Minibinder design against a Chryseobacterium DUF4142 domain-containing protein

Target sequence: MKSNLFLAQLLLLGLLSCKSEKTANFEKTVTDQEQIASNTLIGKNGYEIQKNQYLIKKNFEGALTSLDQQEQLFNSIIKTLSGLSTDGIKESSPVKTTAIEYYKAMKNLFLIERLSIEQQQQLTFTKDTIKIDKAQDSLLQIDRKKLDLYKVVAEKQSEFQKALKSFNQANNL

Starting binder sequence: RPRRRFTRRELDEILKRARAAKNPEDLIDIMEELLDHAKSPDDEVSIVIYIIESFFLSLLFSRRRRR

This is the structural model for those sequences.
């Protein structure tokens, strides 16, 4: 009887340690993605910084390459978050869902710049005044759309942070 | 007809406001103000917008709305 109680106690300690490790790994994976995004996009020589430097120099090929790298980054982040298990992890499902929606909104915001680059190329290389006027009007419409996408990103980030706060409280983190 | 150019002093004031912003929504408002005053922004306005977008992303990535 004492050995069965010891085995039950060891099994319970093992289950608690495994559950705590799952929770810690979930939290680390989620927080790592935002640090990766921050460093890779707006850190020193980040893809967003490089894209803007290329555009100032009218190097549209370099800017488009930087955007391809940004797309790969967001796809990788979303894939990583989508693979997370929420089984047995308190309040983790809303964190996973809101994190994925946040990075999808960020992907949409960053990648709309492909449309802007098309119009900036028209402004740089055409001399047809009708095409120039049309490109300027298109850029204004794209910039207005970008403001809407900035608002969506801020809203999705607020939802993600709220879910993360609840998750941290439920898991004493 | 296009609006007049922002003066350097006006752009410096805008950047000062952007640097002081505590949340991403204030930066969205500042970018909207720039777009409302510029029909066809010149290179200086474009650089200011890029800087403000960078501040937006920096605030967004901060969990405590700080560095």
């Amino acid at each position: 009887m004492k050995s069965n109680l010891f085995l039950a106690q060891l099994l319970l300690l093992g289950l608690l340690s495994c559950k705590s490790e799952k929770t810690a790994n979930f939290e680390k994976t989620v927080t790592d993605q935002e640090q990766i995004a921050s460093n890779t996009l707006i850190g020193k020589n980040g893809y967003e910084i490089q894209k803007n430097q290329y555009l100032i120099k009218k190097n549209f090929e370099g800017a488009l390459t930087s955007l391809d790298q940004q797309e790969q980054l967001f796809n990788s982040i979303i894939k990583t978050l989508s693979g997370l298990s929420t089984d047995g992890i308190k309040e983790s499902s809303p964190v996973k869902t809101t994190a994925i929606e946040y990075y999808k909104a960020m992907k949409n915001l960053f990648l709309i710049e492909r449309l802007s680059i098309e119009q900036q190329q028209q402004l740089t290389f055409t001399k047809d005044t009708i095409k120039i006027d049309k490109a300027q009007d298109s850029l204004l419409q794209i910039d207005r759309k970008k403001l809407d996408l900035y608002k969506v990103v801020a809203e999705k980030q607020s939802e993600f942070q709220k879910a993360l706060k609840s998750f941290n409280q439920a898991n004493n983190l | 007809r296009p609006r007049r150019r922002f003066t350097r002093r006006e752009l410096d004031e805008i950047l000062k406001r952007a640097r002081a912003a505590k949340n991403p929504e204030d930066l969205i408002d500042i970018m909207e103000e720039l777009l409302d005053h510029a029909k066809s922004p010149d290179d200086e306005v474009s650089i200011v917008i890029y800087i403000i977008e960078s501040f937006f992303l920096s605030l967004l990535f901060s969990r405590r709305r700080r560095r």

All structures and binding effects described here are predictions from computer-built interfaces, not measurements.

Step 1 applies L35Y+L60F to the starting binder, the initial reference, and predicted affinity decreases sharply. Binder Tyr35 lies against target Asp143 and Leu147, as the leucine did. Phe60, in the binder's third helix, keeps target Val153 and Gln157 but trades Tyr102 for Ala154. The binder shifts and loses contact with target Ile56, suggesting that one or both rings are too bulky.

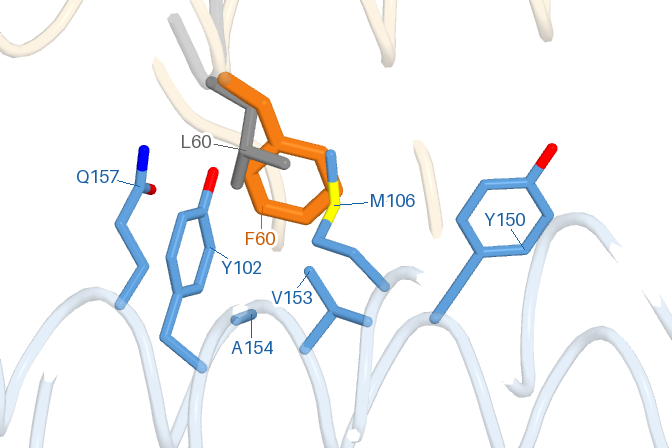
L60F near target Tyr102, Val153, Ala154 and Gln157, with the old side chain gray, the new one orange and target residues blue. These views use one predicted model apiece and draw its polar contacts as dashes; a bond that most other predictions lack is treated as absent in the text.

In step 2, F56S+S58V is predicted to destabilize the complex greatly. Binder Phe56 covered target Tyr150 and Val153, whereas serine reaches only Tyr150. Val58 gives up the original serine's faint contact with target Ile42. Stripping hydrophobic surface from position 56 is a plausible cause, though the swaps are not separated.

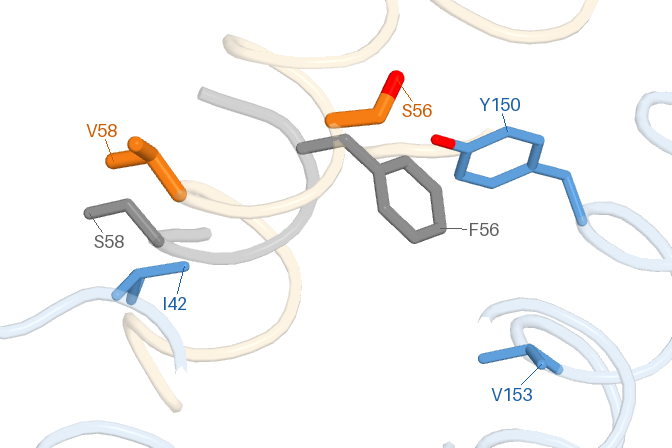
F56S+S58V with target Ile42, Tyr150 and Val153.

Step 3, D36T+F56L, leaves predicted affinity about the same. Binder Thr36 cannot keep the aspartate's salt bridge to target Arg144, and Leu56 holds Tyr150 but not Val153. Contact with target Ile56 disappears too. These losses seem tolerable, so step 2 more likely suffered from serine's small, polar side chain or from Val58.

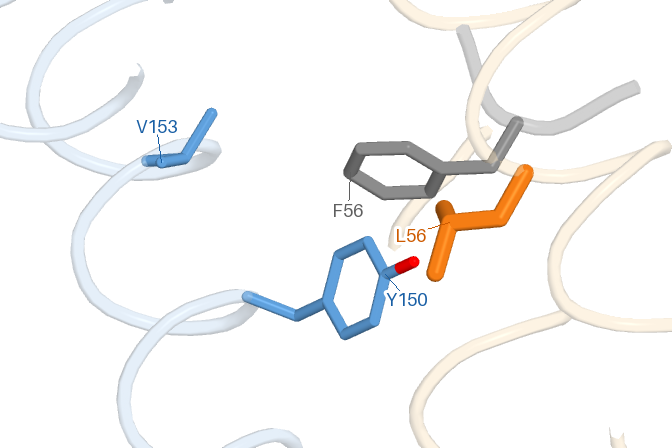
F56L beside target Tyr150 and Val153.

With S58L+R64G in step 4, the modelled interface improves, and this design becomes the reference. Binder Leu58 only brushes target Ile42, much as serine did. Arg64 had no stable partner, while Gly64 sits lightly against target Glu34, Gln157 and Gln161. Binder Glu25 also gains target Ala154. Leucine's helix preference or removal of a long side chain may help, but these modest contact changes do not settle it.

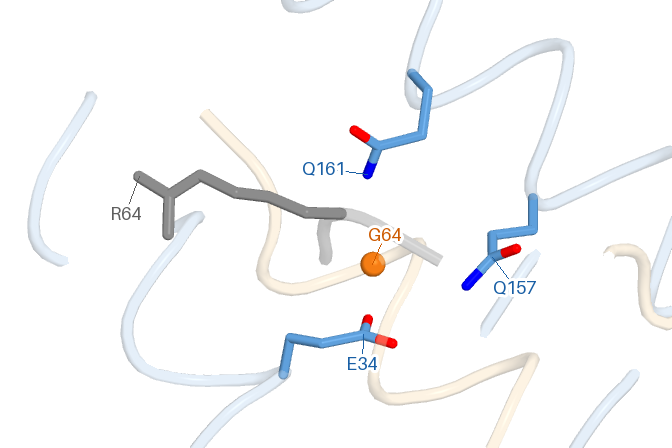
R64G near target Glu34, Gln157 and Gln161, with the old binder laid onto the new pose.

Predicted affinity decreases in step 5 with I28M+R63A. In the binder's second helix, Met28 keeps target Tyr150 but exchanges Lys151 for Leu147, and neighboring Met31 leaves Tyr150. Ala63 cannot make the arginine's hydrogen bond to target Gln157. Either the rearranged packing or the missing bond could be responsible.

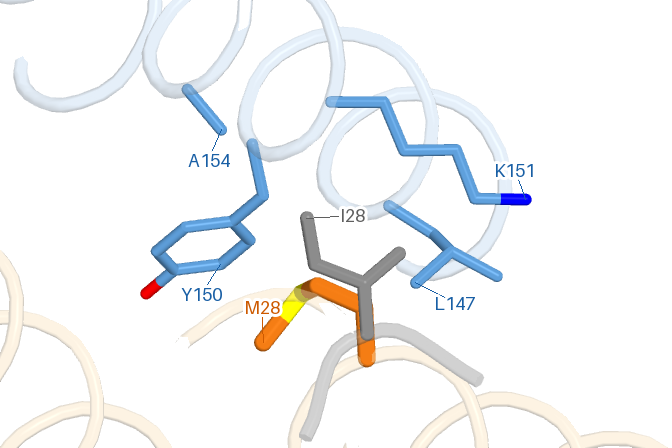
I28M among target Leu147, Tyr150, Lys151 and Ala154.

Step 6 makes M31S+F61D, and the modelled interface deteriorates. Binder Ser31 lacks the methionine's contact with target Tyr150. Phe61 spread across target Glu34, Ala37, Ser38, Ile42 and Met106, while aspartate touches Ile42 and hydrogen-bonds to Ser38. That bond probably does not repay the hydrophobic packing lost at the two positions.

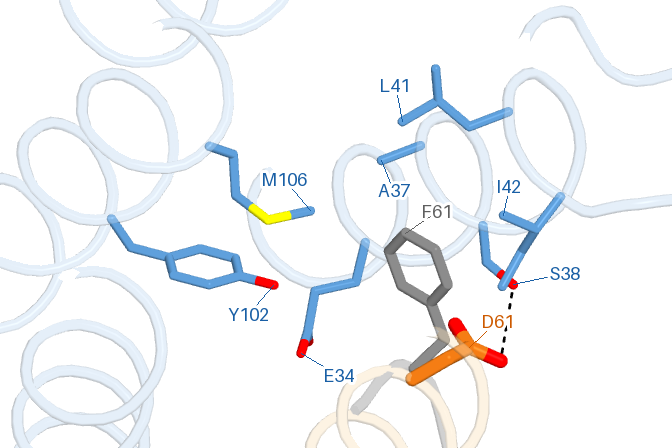
F61D with target Glu34, Ala37, Ser38, Ile42 and Met106.

R1K+F61N, in step 7, is predicted to destabilize the complex. Binder residue 1 has no lasting target contact in either form, which points to position 61. Asn61 only grazes target Glu34 and Ser38, leaving the hydrophobic patch that phenylalanine covered, and binder Leu60 slips off target Val153.

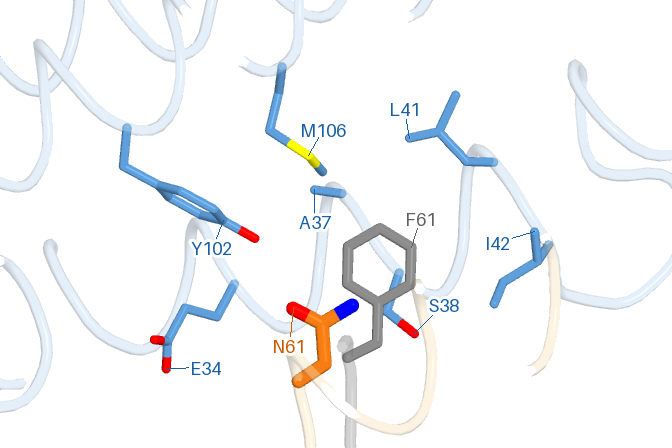
F61N with target Glu34, Ser38, Ile42 and Met106.

Step 8 brings I28W+R67K, with little change in predicted affinity. Binder Trp28 keeps target Tyr150 and Lys151 and adds Leu147 and Ala154, while binder Glu25 loses Ala154. Lys67 preserves the arginine's salt bridge to target Glu27. There appears to be room for a large ring at 28, but the extra coverage brings no evident gain.

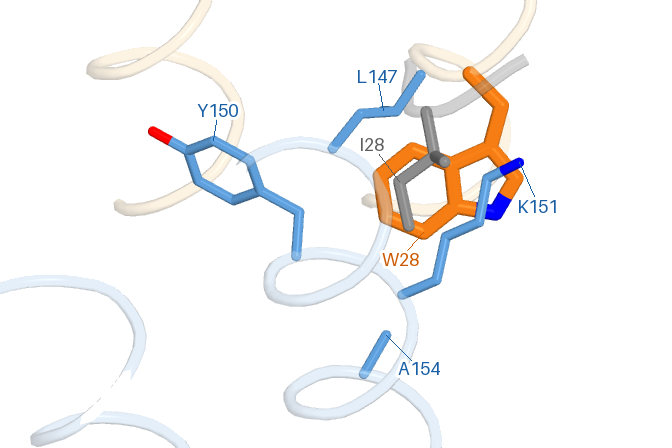
I28W against target Leu147, Tyr150, Lys151 and Ala154.

The modelled interface deteriorates severely with R1M+F61P in step 9. Binder residue 1 again stays clear of the target. Pro61 scarcely reaches target Glu34 and Ser38, and the binder shifts, breaking the salt bridge from its Glu53 to target Lys146. Proline lacks a backbone amide hydrogen, so it probably disturbs the helix as well as removing the ring.

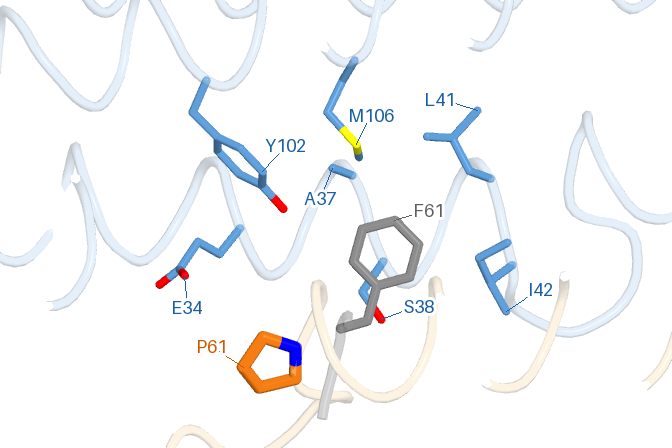
F61P with target Glu34, Ser38, Ile42 and Met106.

In step 10, E25G+F61W decreases predicted affinity. Binder Gly25 loses the glutamate's contact with target Ala154. Trp61 keeps the phenylalanine's partners and adds target Leu41, but binder Leu57 leaves target Ile42 and binder Arg63 loses its bond to target Gln157. The larger ring may displace its neighbors, or glycine may loosen the second helix.

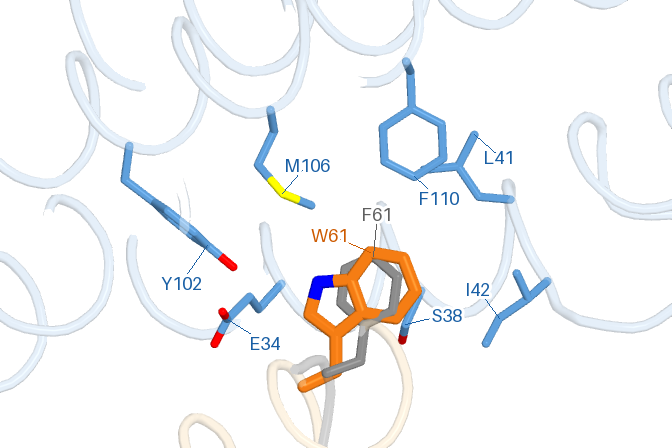
F61W among target Glu34, Ser38, Leu41, Ile42 and Met106.

Step 11 introduces L35V+P41S, and predicted affinity increases, making this the reference. Binder Val35 retains the leucine's contacts with target Asp143 and Leu147. In the binder's loop, Ser41 comes lightly against target Leu123 and Gln136, where proline had no steady partner. Binder Arg3 now meets target Leu140, and binder Asp43 forms a salt bridge with target Lys58. A smaller side chain, a freer loop or both may let the binder settle closer.

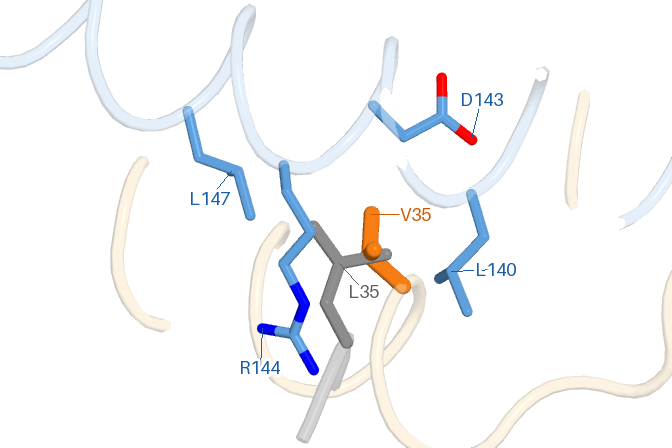
L35V with target Leu140, Asp143, Arg144 and Leu147.

F56W+R63I is predicted to destabilize the complex in step 12. Binder Trp56 extends beyond target Tyr150 to Leu109 and Val153, but Ile63 cannot hydrogen-bond to target Gln157 as arginine did. The same bond was lost in step 5, which suggests that it matters, although tryptophan's bulk could also cost something.

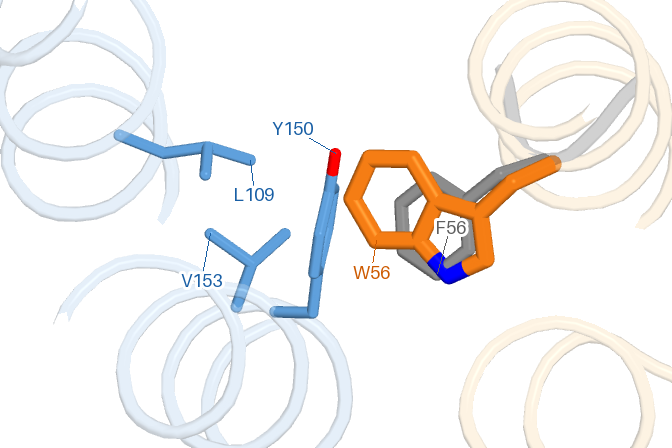
F56W against target Leu109, Tyr150 and Val153.

Step 13, Y50R+F61P, produces a large decrease in predicted affinity. Binder Tyr50 rested on target Asn52, Leu55 and Ile56, whereas arginine only skims Asn52, Leu55 and Gln120. Pro61 abandons the phenylalanine's patch for target Gln157 and Gln161. The result echoes step 9, so proline may be enough to explain it, and the cost of Arg50 is unknown.

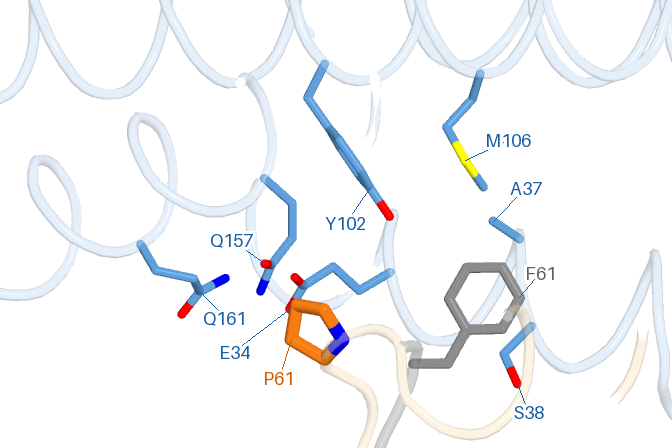
F61P with target Glu34, Ser38, Met106, Gln157 and Gln161.

With D36Y+F61Y in step 14, the modelled interface deteriorates. Binder Tyr36 replaces the salt bridge to target Arg144 with packing against Arg144 and Leu147, and Tyr61 keeps all the phenylalanine's partners. Since step 3 tolerated losing that bridge, the contacts offer no clear explanation. Bulk at 36 or a partly buried hydroxyl at 61 are possibilities.

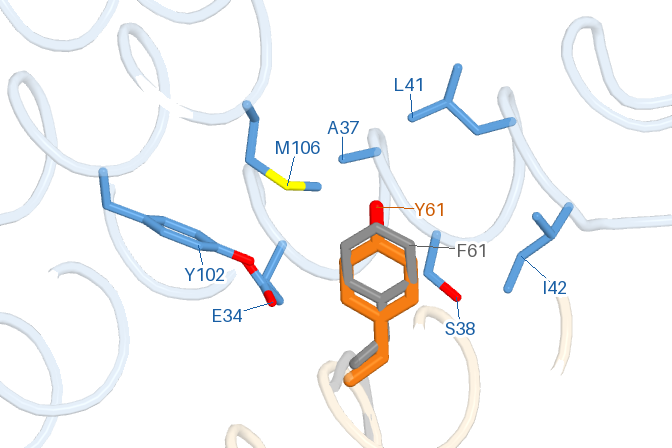
F61Y among target Glu34, Ala37, Ser38, Ile42 and Met106.

Predicted affinity holds roughly steady in step 15 with R65E+R67L. Binder Glu65 drops the arginine's hydrogen bond to target Ser38. Leu67 lies against target Gln161 and Leu164, where this reference's Arg67 has no stable contact. The changes may offset each other, or the binder's tail may simply contribute little.

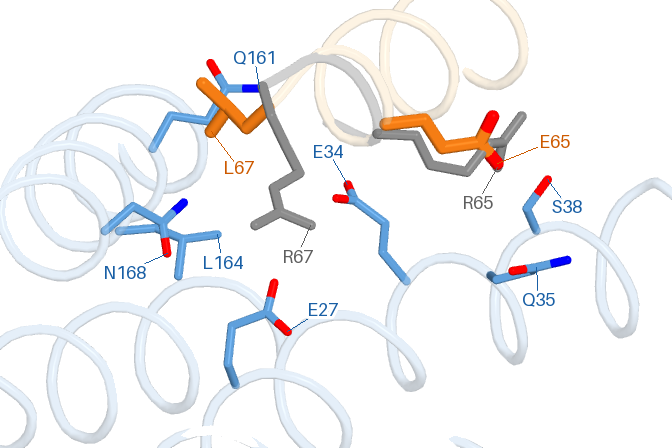
R65E+R67L near target Ser38, Gln161 and Leu164.

Step 16 makes E53Q+R65L, and the modelled interface is about as good as before. Binder Gln53 still packs against and hydrogen-bonds to target Tyr150. Removing the charge ends both a salt bridge to target Lys146 and a likely repulsion from target Glu48, effects that may cancel. Leu65 trades the bond to target Ser38 for contact with Glu34 and Gln35.

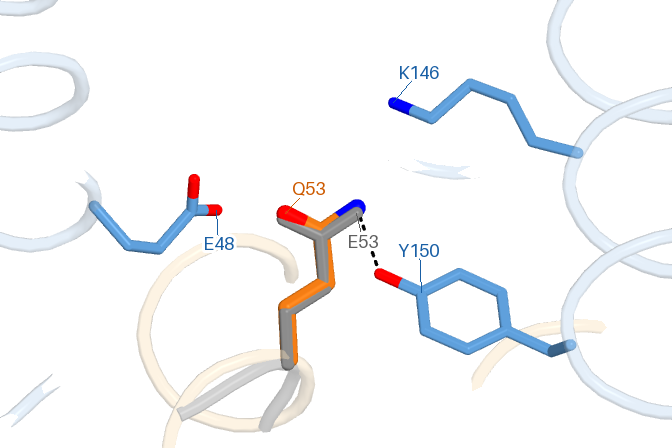
E53Q with target Glu48, Lys146 and Tyr150.

In step 17, F61K+R67H has no appreciable effect on predicted affinity. Binder His67, like the arginine, finds no steady partner. Lys61 loses target Ala37, Ile42 and Met106 but lies along Glu34 and Ser38 and hydrogen-bonds to Gln35, while binder Phe56 gains target Val153 and Ala154. Lysine's long carbon chain and polar tip may compensate in a way that the shorter aspartate and asparagine cannot.

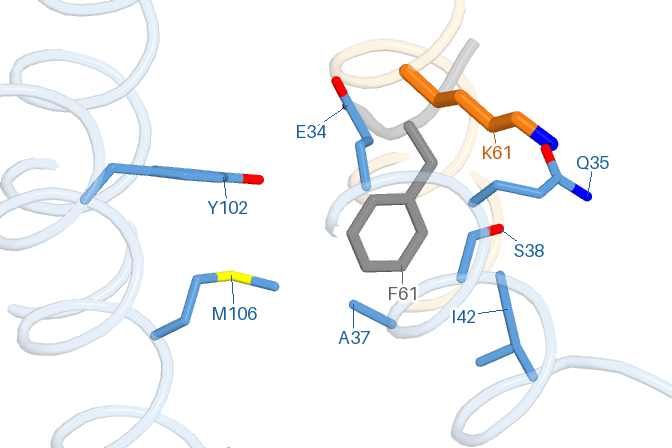
F61K with target Glu34, Gln35, Ser38, Ile42 and Met106.

The best design overall is the reference from step 11, carrying L35V+P41S+S58L+R64G. Its predicted affinity is much higher than that of the starting binder, and its interface is modelled with confidence.

Final binder sequence: RPRRRFTRRELDEILKRARAAKNPEDLIDIMEELVDHAKSSDDEVSIVIYIIESFFLLLLFSRGRRR

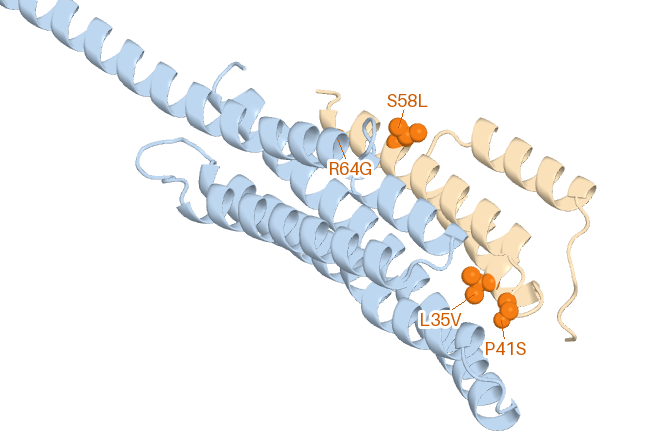
The final complex, with the target pale blue, the binder pale orange and side chains that differ from the start shown as orange spheres.

The predictions favor a binder whose third helix presents moderately sized hydrophobic side chains: Tyr50 against target Leu55 and Ile56, Phe56 or Leu56 on Tyr150, Leu57 on Ile42 and Phe110, Leu60 by Tyr102 and Val153, and Phe61 over Ala37, Ile42 and Met106. Lysine is the only replacement at 61 that appears in a design holding level. From the second helix, binder Ile28 and Met31 cover target Tyr150, and a compact Val35 meets Leu147. Among polar contacts, the predictions favor keeping binder Arg63 bonded to target Gln157. Binder position 53 accepts glutamate or glutamine at target Tyr150, while the charges at 36, 65 and 67 appear negotiable.

The favored pairs are Leu58 with Gly64 and Val35 with Ser41, though no swap was tested alone. The predictions argue most strongly against proline at binder position 61, Tyr35 with Phe60, and Ser56 with Val58. Short polar residues at 61 also fare poorly, and no design with a larger aromatic ring improves the modelled interface, even when it touches more of the target.